Client: The target is the transcriptional regulator AsnC from Bdellovibrionota.

Target sequence: MQNDDSFTLDKLDIEILRRLQANARTPYQDIADELLISAGTVHGRLAKLKEAGVITGSKFTVDPRMIGLEVTTFIGVNLRSANDLKKTIEIMRGFEEVVEVHYTTGQYGLFVKVMVESTKALHHFLLNKLQTIPEIHSTETFVSLDNPIQREGKLPTI

Starting minibinder: GRRRREELREALAELQETDRLWQEVKEAYFEIKEEADESRREIADELYDEAMERSKEAFEDEDNGLELLKEIYREAKRRLEELLAEQ

Co-folded model of the target and the binder:
Amino acid sequence: MQNDDSFTLDKLDIEILRRLQANARTPYQDIADELLISAGTVHGRLAKLKEAGVITGSKFTVDPRMIGLEVTTFIGVNLRSANDLKKTIEIMRGFEEVVEVHYTTGQYGLFVKVMVESTKALHHFLLNKLQTIPEIHSTETFVSLDNPIQREGKLPTI
Amino acid sequence: GRRRREELREALAELQETDRLWQEVKEAYFEIKEEADESRREIADELYDEAMERSKEAFEDEDNGLELLKEIYREAKRRLEELLAEQ
Repeated sequence: MQNDDSFTLDKLDIEILRRLQANARTPYQDIADELLISAGTVHGRLAKLKEAGVITGSKFTVDPRMIGLEVTTFIGVNLRSANDLKKTIEIMRGFEEVVEVHYTTGQYGLFVKVMVESTKALHHFLLNKLQTIPEIHSTETFVSLDNPIQREGKLPTI
Repeated sequence: GRRRREELREALAELQETDRLWQEVKEAYFEIKEEADESRREIADELYDEAMERSKEAFEDEDNGLELLKEIYREAKRRLEELLAEQ
């Protein structure tokens, strides 16, 4: 993505983002009224933010447990070789159970988030998918017992 | 609640035990691949593939799946370690 010198994120942009991050369906006129600006200004700022790549999309959020994803797991992965990183990530991209993959510093090279229906489904995933990757030296499995805080990162203070 | 979290911890302990056993099989296998002659590497490949296929079939056994899987891993480890020791 290319950012040029003409784009600058300012306090008004942040206040618009704050309201839409809280509810992406907030009417632009309501935002305009609250911030004491025109709806045209809100529209123009959003176009700028989308063009710059600051806003990448919107979607409904879903409670995973209400749709049957009862078990969330984090797996630390040590690779046999650093050269196996790209190949391993591409294999994992094909697994629908894998929802996040992070290339990390520290003890593990990869830190992987998995969401499945049950502990039996977790064991099935480990045996039939993860265990089949020869490039993996070892794994450590952390089952999430609860997820009491989940939120977006703090918007900057300008 | 609390009961669900206790059930998850118990299931995790079982998964961690089977993962540890498989890790031991992998370590023995890769040691042979690095140090042994081609004949022993081929035998190790067969033992490793057999353990993987048998473990998948064993896990589908509703009555004894997990215990059978652990026994498959322990036996594979023993056979691989014997193959290493033949030097």

Consultant: Every structure and outcome here is predicted, and none comes from measurement.

Client: In the first trial, are the binder changes Q16R and K26L going to make binding worse?

Consultant: Yes, far worse, the predictions say. The binder's Q16 only grazes target T141, but its K26 hydrogen-bonds to the target backbone at I136 and H137, which a leucine side chain cannot do. That loss may matter, though the variant cannot be placed reliably.

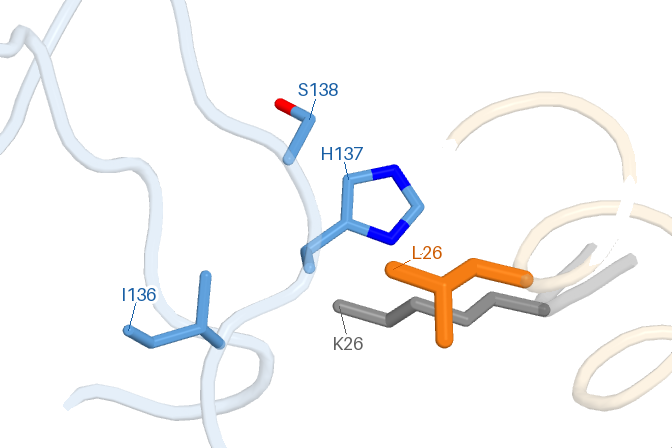
K26L near target I136, H137 and S138, with the old side chain gray, the new one orange and target residues blue. In every panel, a dashed line is a polar contact in that particular model; the text goes by what most predictions agree on, which may be fewer bonds.

Client: Do K26Y, F59I and E60Q favour or disfavour binding?

Consultant: They strongly disfavour predicted binding, leaving no dependable pose. The binder's F59 rests against target K120, H123, H124 and L127, while its E60 just brushes H124. Losing that broad ring, the lysine's hydrogen bonds, or both could be responsible.

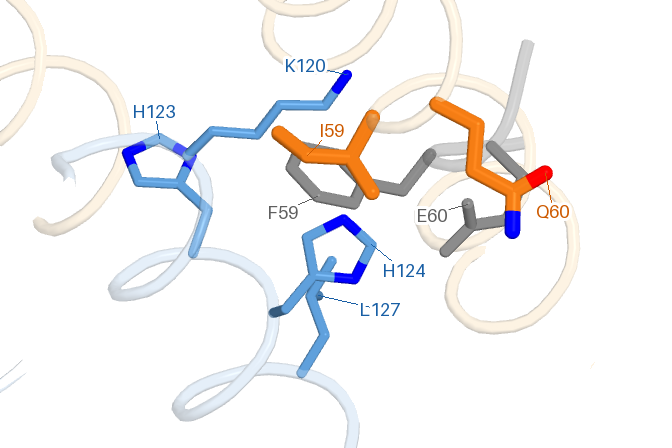
F59I and E60Q beside target K120, H123, H124 and L127.

Client: Do R5Y and F59T make a better or a worse binder?

Consultant: A much worse one is predicted, again without a trustworthy pose. The binder's R5 originally lies against target L145. Threonine probably covers less of the target helix than phenylalanine does, but the two changes cannot be separated.

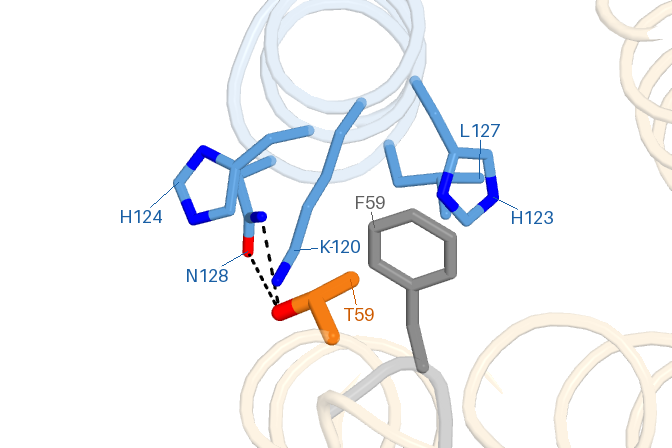
F59T near target K120, H123, H124 and L127.

Client: Relative to the start, is the F30Y and L69I variant tighter or looser?

Consultant: Tighter, as modelled, and it becomes the current lead. Binder Y30 keeps a ring against target R80. In the binder's third helix, I69 nearly loses target L127, while L66 gains target H123. These contacts do not clearly explain the improvement.

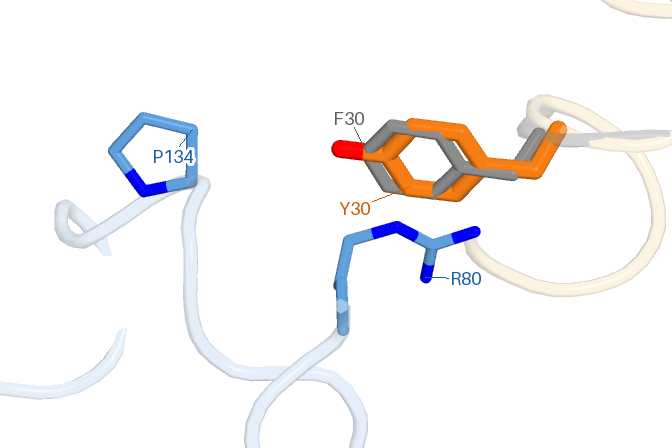
F30Y beside target R80 and P134.

Client: Will adding R4F and Y30W make it bind worse?

Consultant: Yes, worse binding is expected. Binder R4 hydrogen-bonds to the target backbone at E70 and L145, whereas phenylalanine merely leans on E70. Binder W30 still meets target R80, so the lost bonds are a plausible, unproven cause.

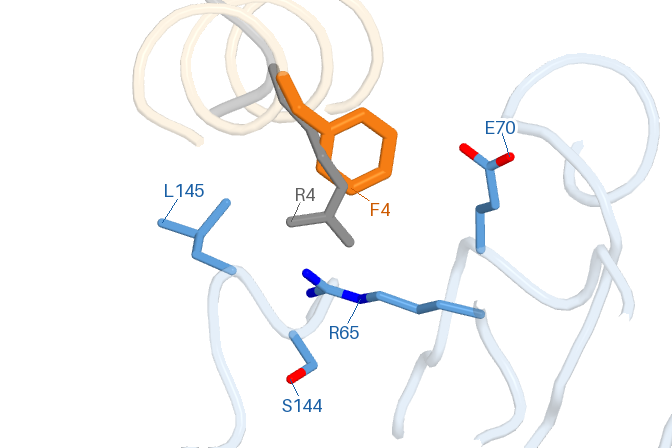
R4F near target R65, E70 and L145.

Client: Comment on whether K26R, S55A and D63E favour binding.

Consultant: They favour predicted binding, and all three join the current lead. Binder R26 bonds to the target backbone at P134 and I136, instead of I136 and H137; arginine's several donors may suit those carbonyls. Binder A55 skims target L127, and position 63 has no lasting contact. Target Q131 also swaps its hydrogen-bond partner from binder Y73 to D19. No single change can take the credit.

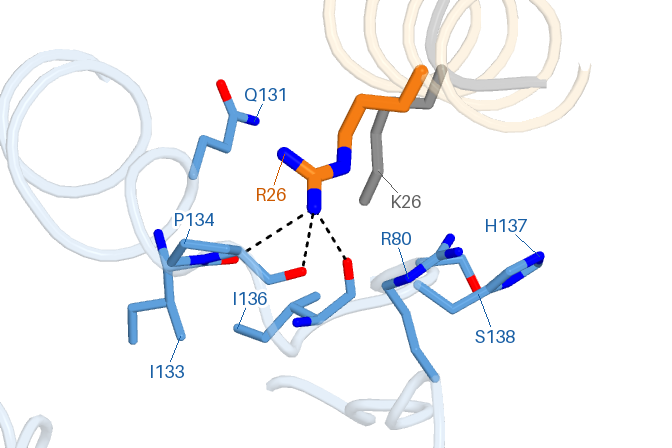
K26R near target P134, I136 and H137.

Client: Would L15Q and Y30E give a better or a worse binder?

Consultant: A far worse one, by prediction. Binder L15 nestles among target L122, H123, L126 and T141. Glutamine hydrogen-bonds to H123 but loses L122 and T141, and probably suits this greasy patch poorly. A new salt bridge from binder E30 to target R80 does not rescue the pair.

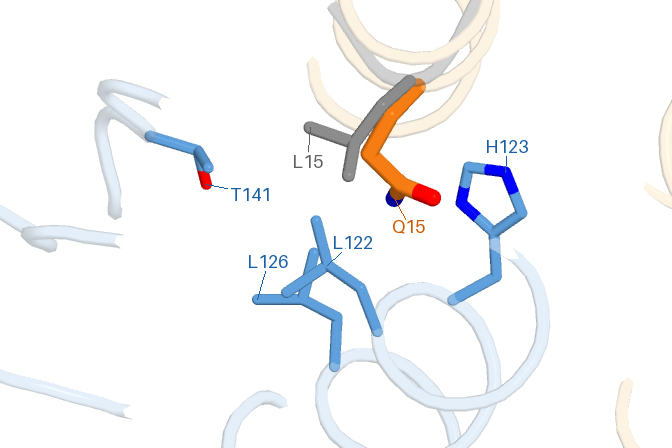
L15Q among target L122, H123, L126 and T141.

Client: Against the current lead, is the L8I, R9E and K33I variant tighter or looser?

Consultant: Much looser, as computed. Binder L8 sits on target V143 and L145, while isoleucine holds neither, perhaps because it branches nearer the backbone. Binder E9 retains little of the arginine's contact with target L145, and position 33 stays off the interface.

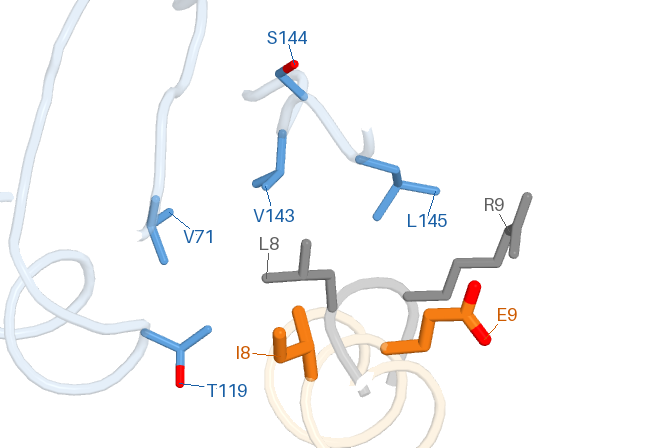
L8I and R9E near target V71, V143 and L145.

Client: Is R9E with L12G going to bind worse?

Consultant: No, it is predicted to bind far better, and becomes the current lead. Glycine gives up most of the leucine's contact with target T141 and V143, while binder E9 still meets target L145. Meanwhile binder R4 gains a salt bridge to target E70, and binder L8 and D19 reach target V71 and T139 respectively. Removing bulk may let the first helix settle differently, though neither change is tried alone.

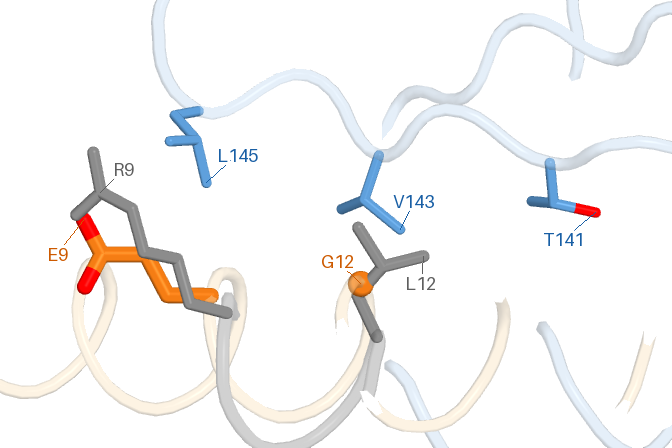
L12G and R9E beside target T141, V143 and L145.

Client: Do R4S, L15Y and F59R favour or disfavour binding?

Consultant: They heavily disfavour modelled binding. Binder S4 loses the arginine's hold on target R65 and E70, and binder R59 drops target H124 while bringing positive charge near target K120. Binder Y15 touches more of the target and bonds to its T119 backbone, yet may crowd the site.

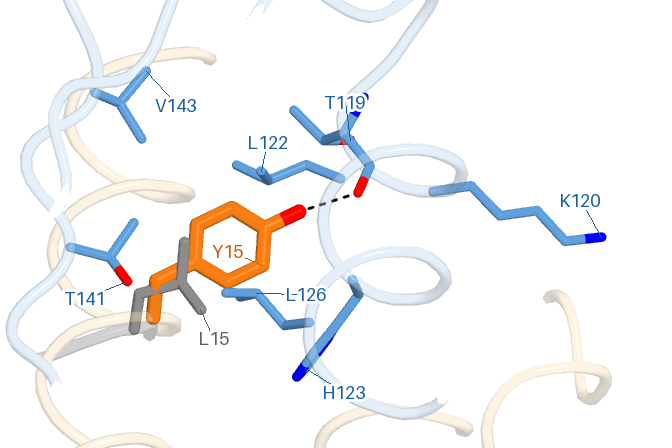
L15Y among target T119, L122, H123, L126, T141 and V143.

Client: Do D49A and K56R make the binder better or worse?

Consultant: Neither; predicted binding stays comparable, and the current lead stands. Binder position 49 has no persistent target contact, and R56 lies against target L127 and N128 just as the similarly long, positive lysine does.

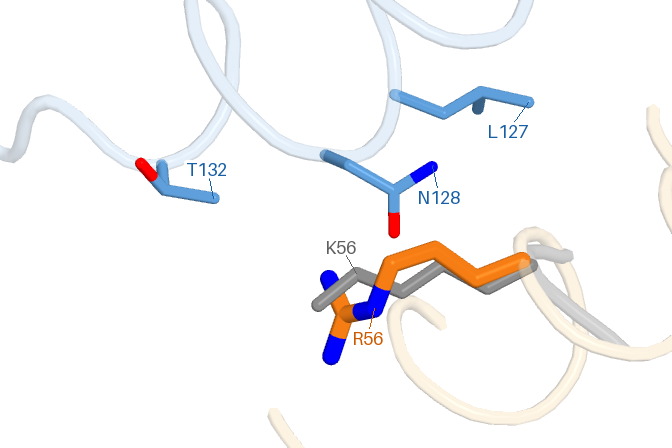
K56R near target L127, N128 and T132.

Client: Is the L15F, E34F and K56E variant tighter or looser?

Consultant: Looser, in the predictions. Binder F15 adds target T119, L126 and V143, binder E56 loses target L127, and position 34 remains uninvolved. The ring may fit less comfortably despite its extra contacts, or the charge reversal at 56 may be costly.

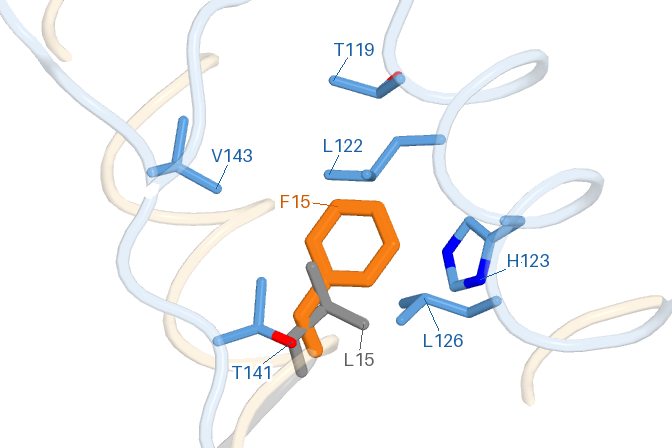
L15F among target T119, L122, H123, L126, T141 and V143.

Client: Are K56R and L66F going to worsen binding?

Consultant: No, computed binding is about equal, so neither is kept. Binder R56 retains target L127 and N128, and binder F66 meets target H123 as leucine does, with no evident benefit from the ring.

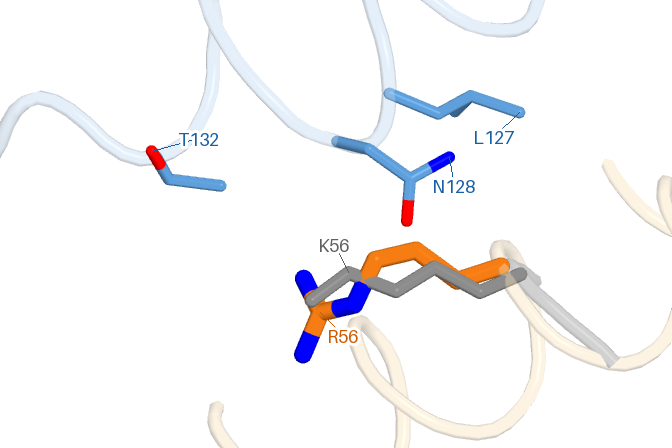
K56R beside target L127, N128 and T132.

Client: Would Q23N with K56R favour or disfavour binding?

Consultant: It is predicted to do neither, leaving the current lead in place. Binder N23 keeps target S138 and trades contact with H137 for a hydrogen bond to the T139 backbone, apparently an even exchange. Position 56 keeps its partners.

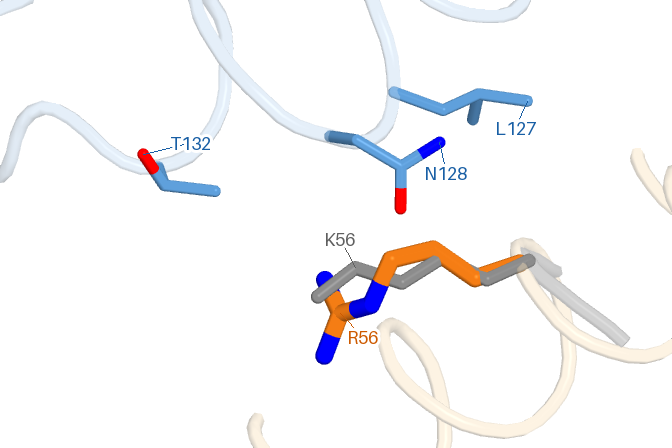
K56R with target L127, N128 and T132.

Client: Can you assess whether R5E, A11G and E27D make a better or a worse binder?

Consultant: A far worse one is expected. Binder R5 forms a salt bridge with target D146, and glutamate puts like charges together instead. The shorter G11 and D27 scarcely reach target T119 and H137 respectively, and glycine can destabilise a helix. All three could contribute.

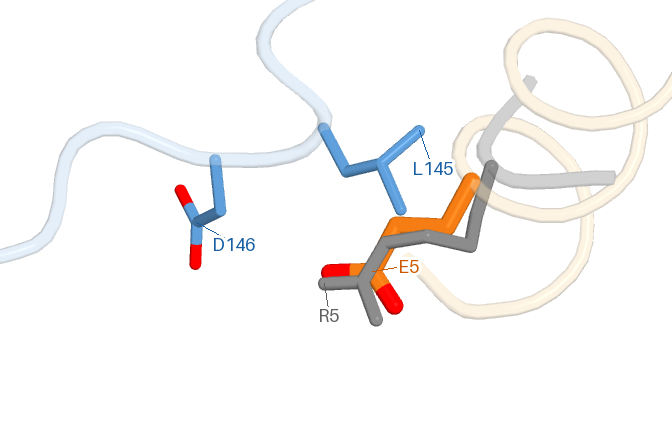
R5E beside target L145 and D146.

Client: Is W22M with K56R tighter or looser than the current lead?

Consultant: Far looser, as modelled. Binder W22 spans target Q131, I136, S138 and T139, while methionine only grazes Q131. Since R56 keeps its contacts and appears in several neutral variants, losing the broad indole ring is the likelier cause.

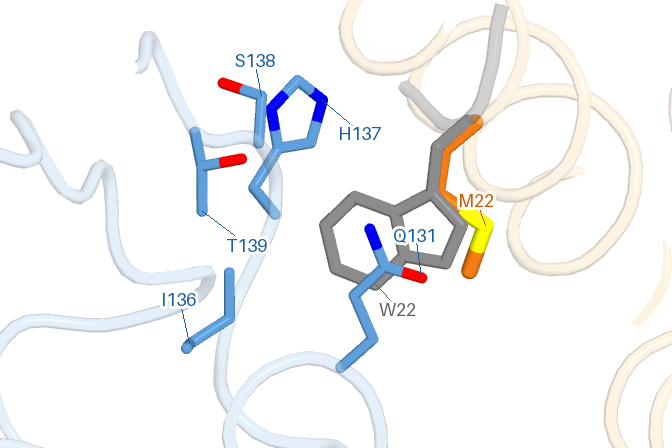
W22M near target Q131, I136, S138 and T139.

Client: Is A11L with K56R going to bind worse?

Consultant: No, about equally, by prediction. Binder L11 extends beyond target T119 to L122, H123 and V143, but binder L8 loses target V71 and binder L15 loses target L122. With position 56's contacts unchanged, the gains and losses may cancel.

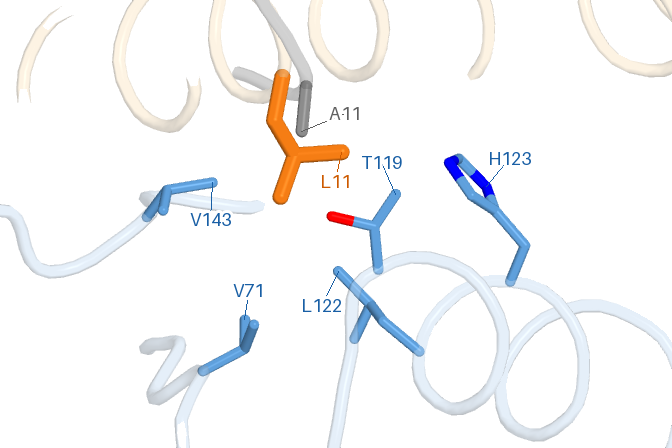
A11L near target T119, L122, H123 and V143.

Client: Which design comes out best overall?

Consultant: The one carrying R9E, L12G, K26R, F30Y, S55A, D63E and L69I. It is predicted to bind far better than the start, with a confidently modelled interface.

Final sequence: GRRRREELEEAGAELQETDRLWQEVREAYYEIKEEADESRREIADELYDEAMERAKEAFEDEENGLELIKEIYREAKRRLEELLAEQ

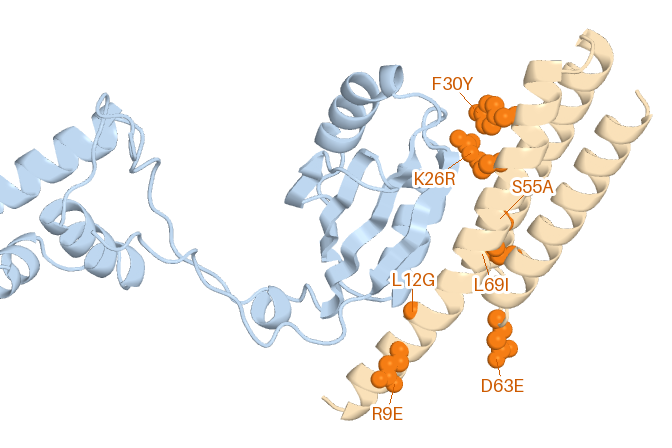
The final complex, with the target pale blue, the binder pale orange and side chains that differ from the start as orange spheres.

Client: What does this target want from a binder?

Consultant: The predictions favour well-fitted hydrophobic side chains: binder L8 on target V71, V143 and L145; binder L15 on target L122, H123 and T141; binder W22 across target Q131, I136, S138 and T139; and binder F59 along the target helix from K120 to L127.

Around these, they favour binder arginines at 4 and 5 for target E70 and D146, and at 26 for the target backbone at P134 and I136. Binder D19 hydrogen-bonds to target T141, and binder Y30 lies against target R80. Glycine at 12 does well, at least alongside E9.

They argue against polar or aromatic replacements at binder 15, isoleucine at 8, negative charge facing target D146, and removing the rings at 22 or 59, though each warning comes from combined changes. Extra bulk at binder 11 or 66 brings no predicted gain, so fit appears to matter more than added contact.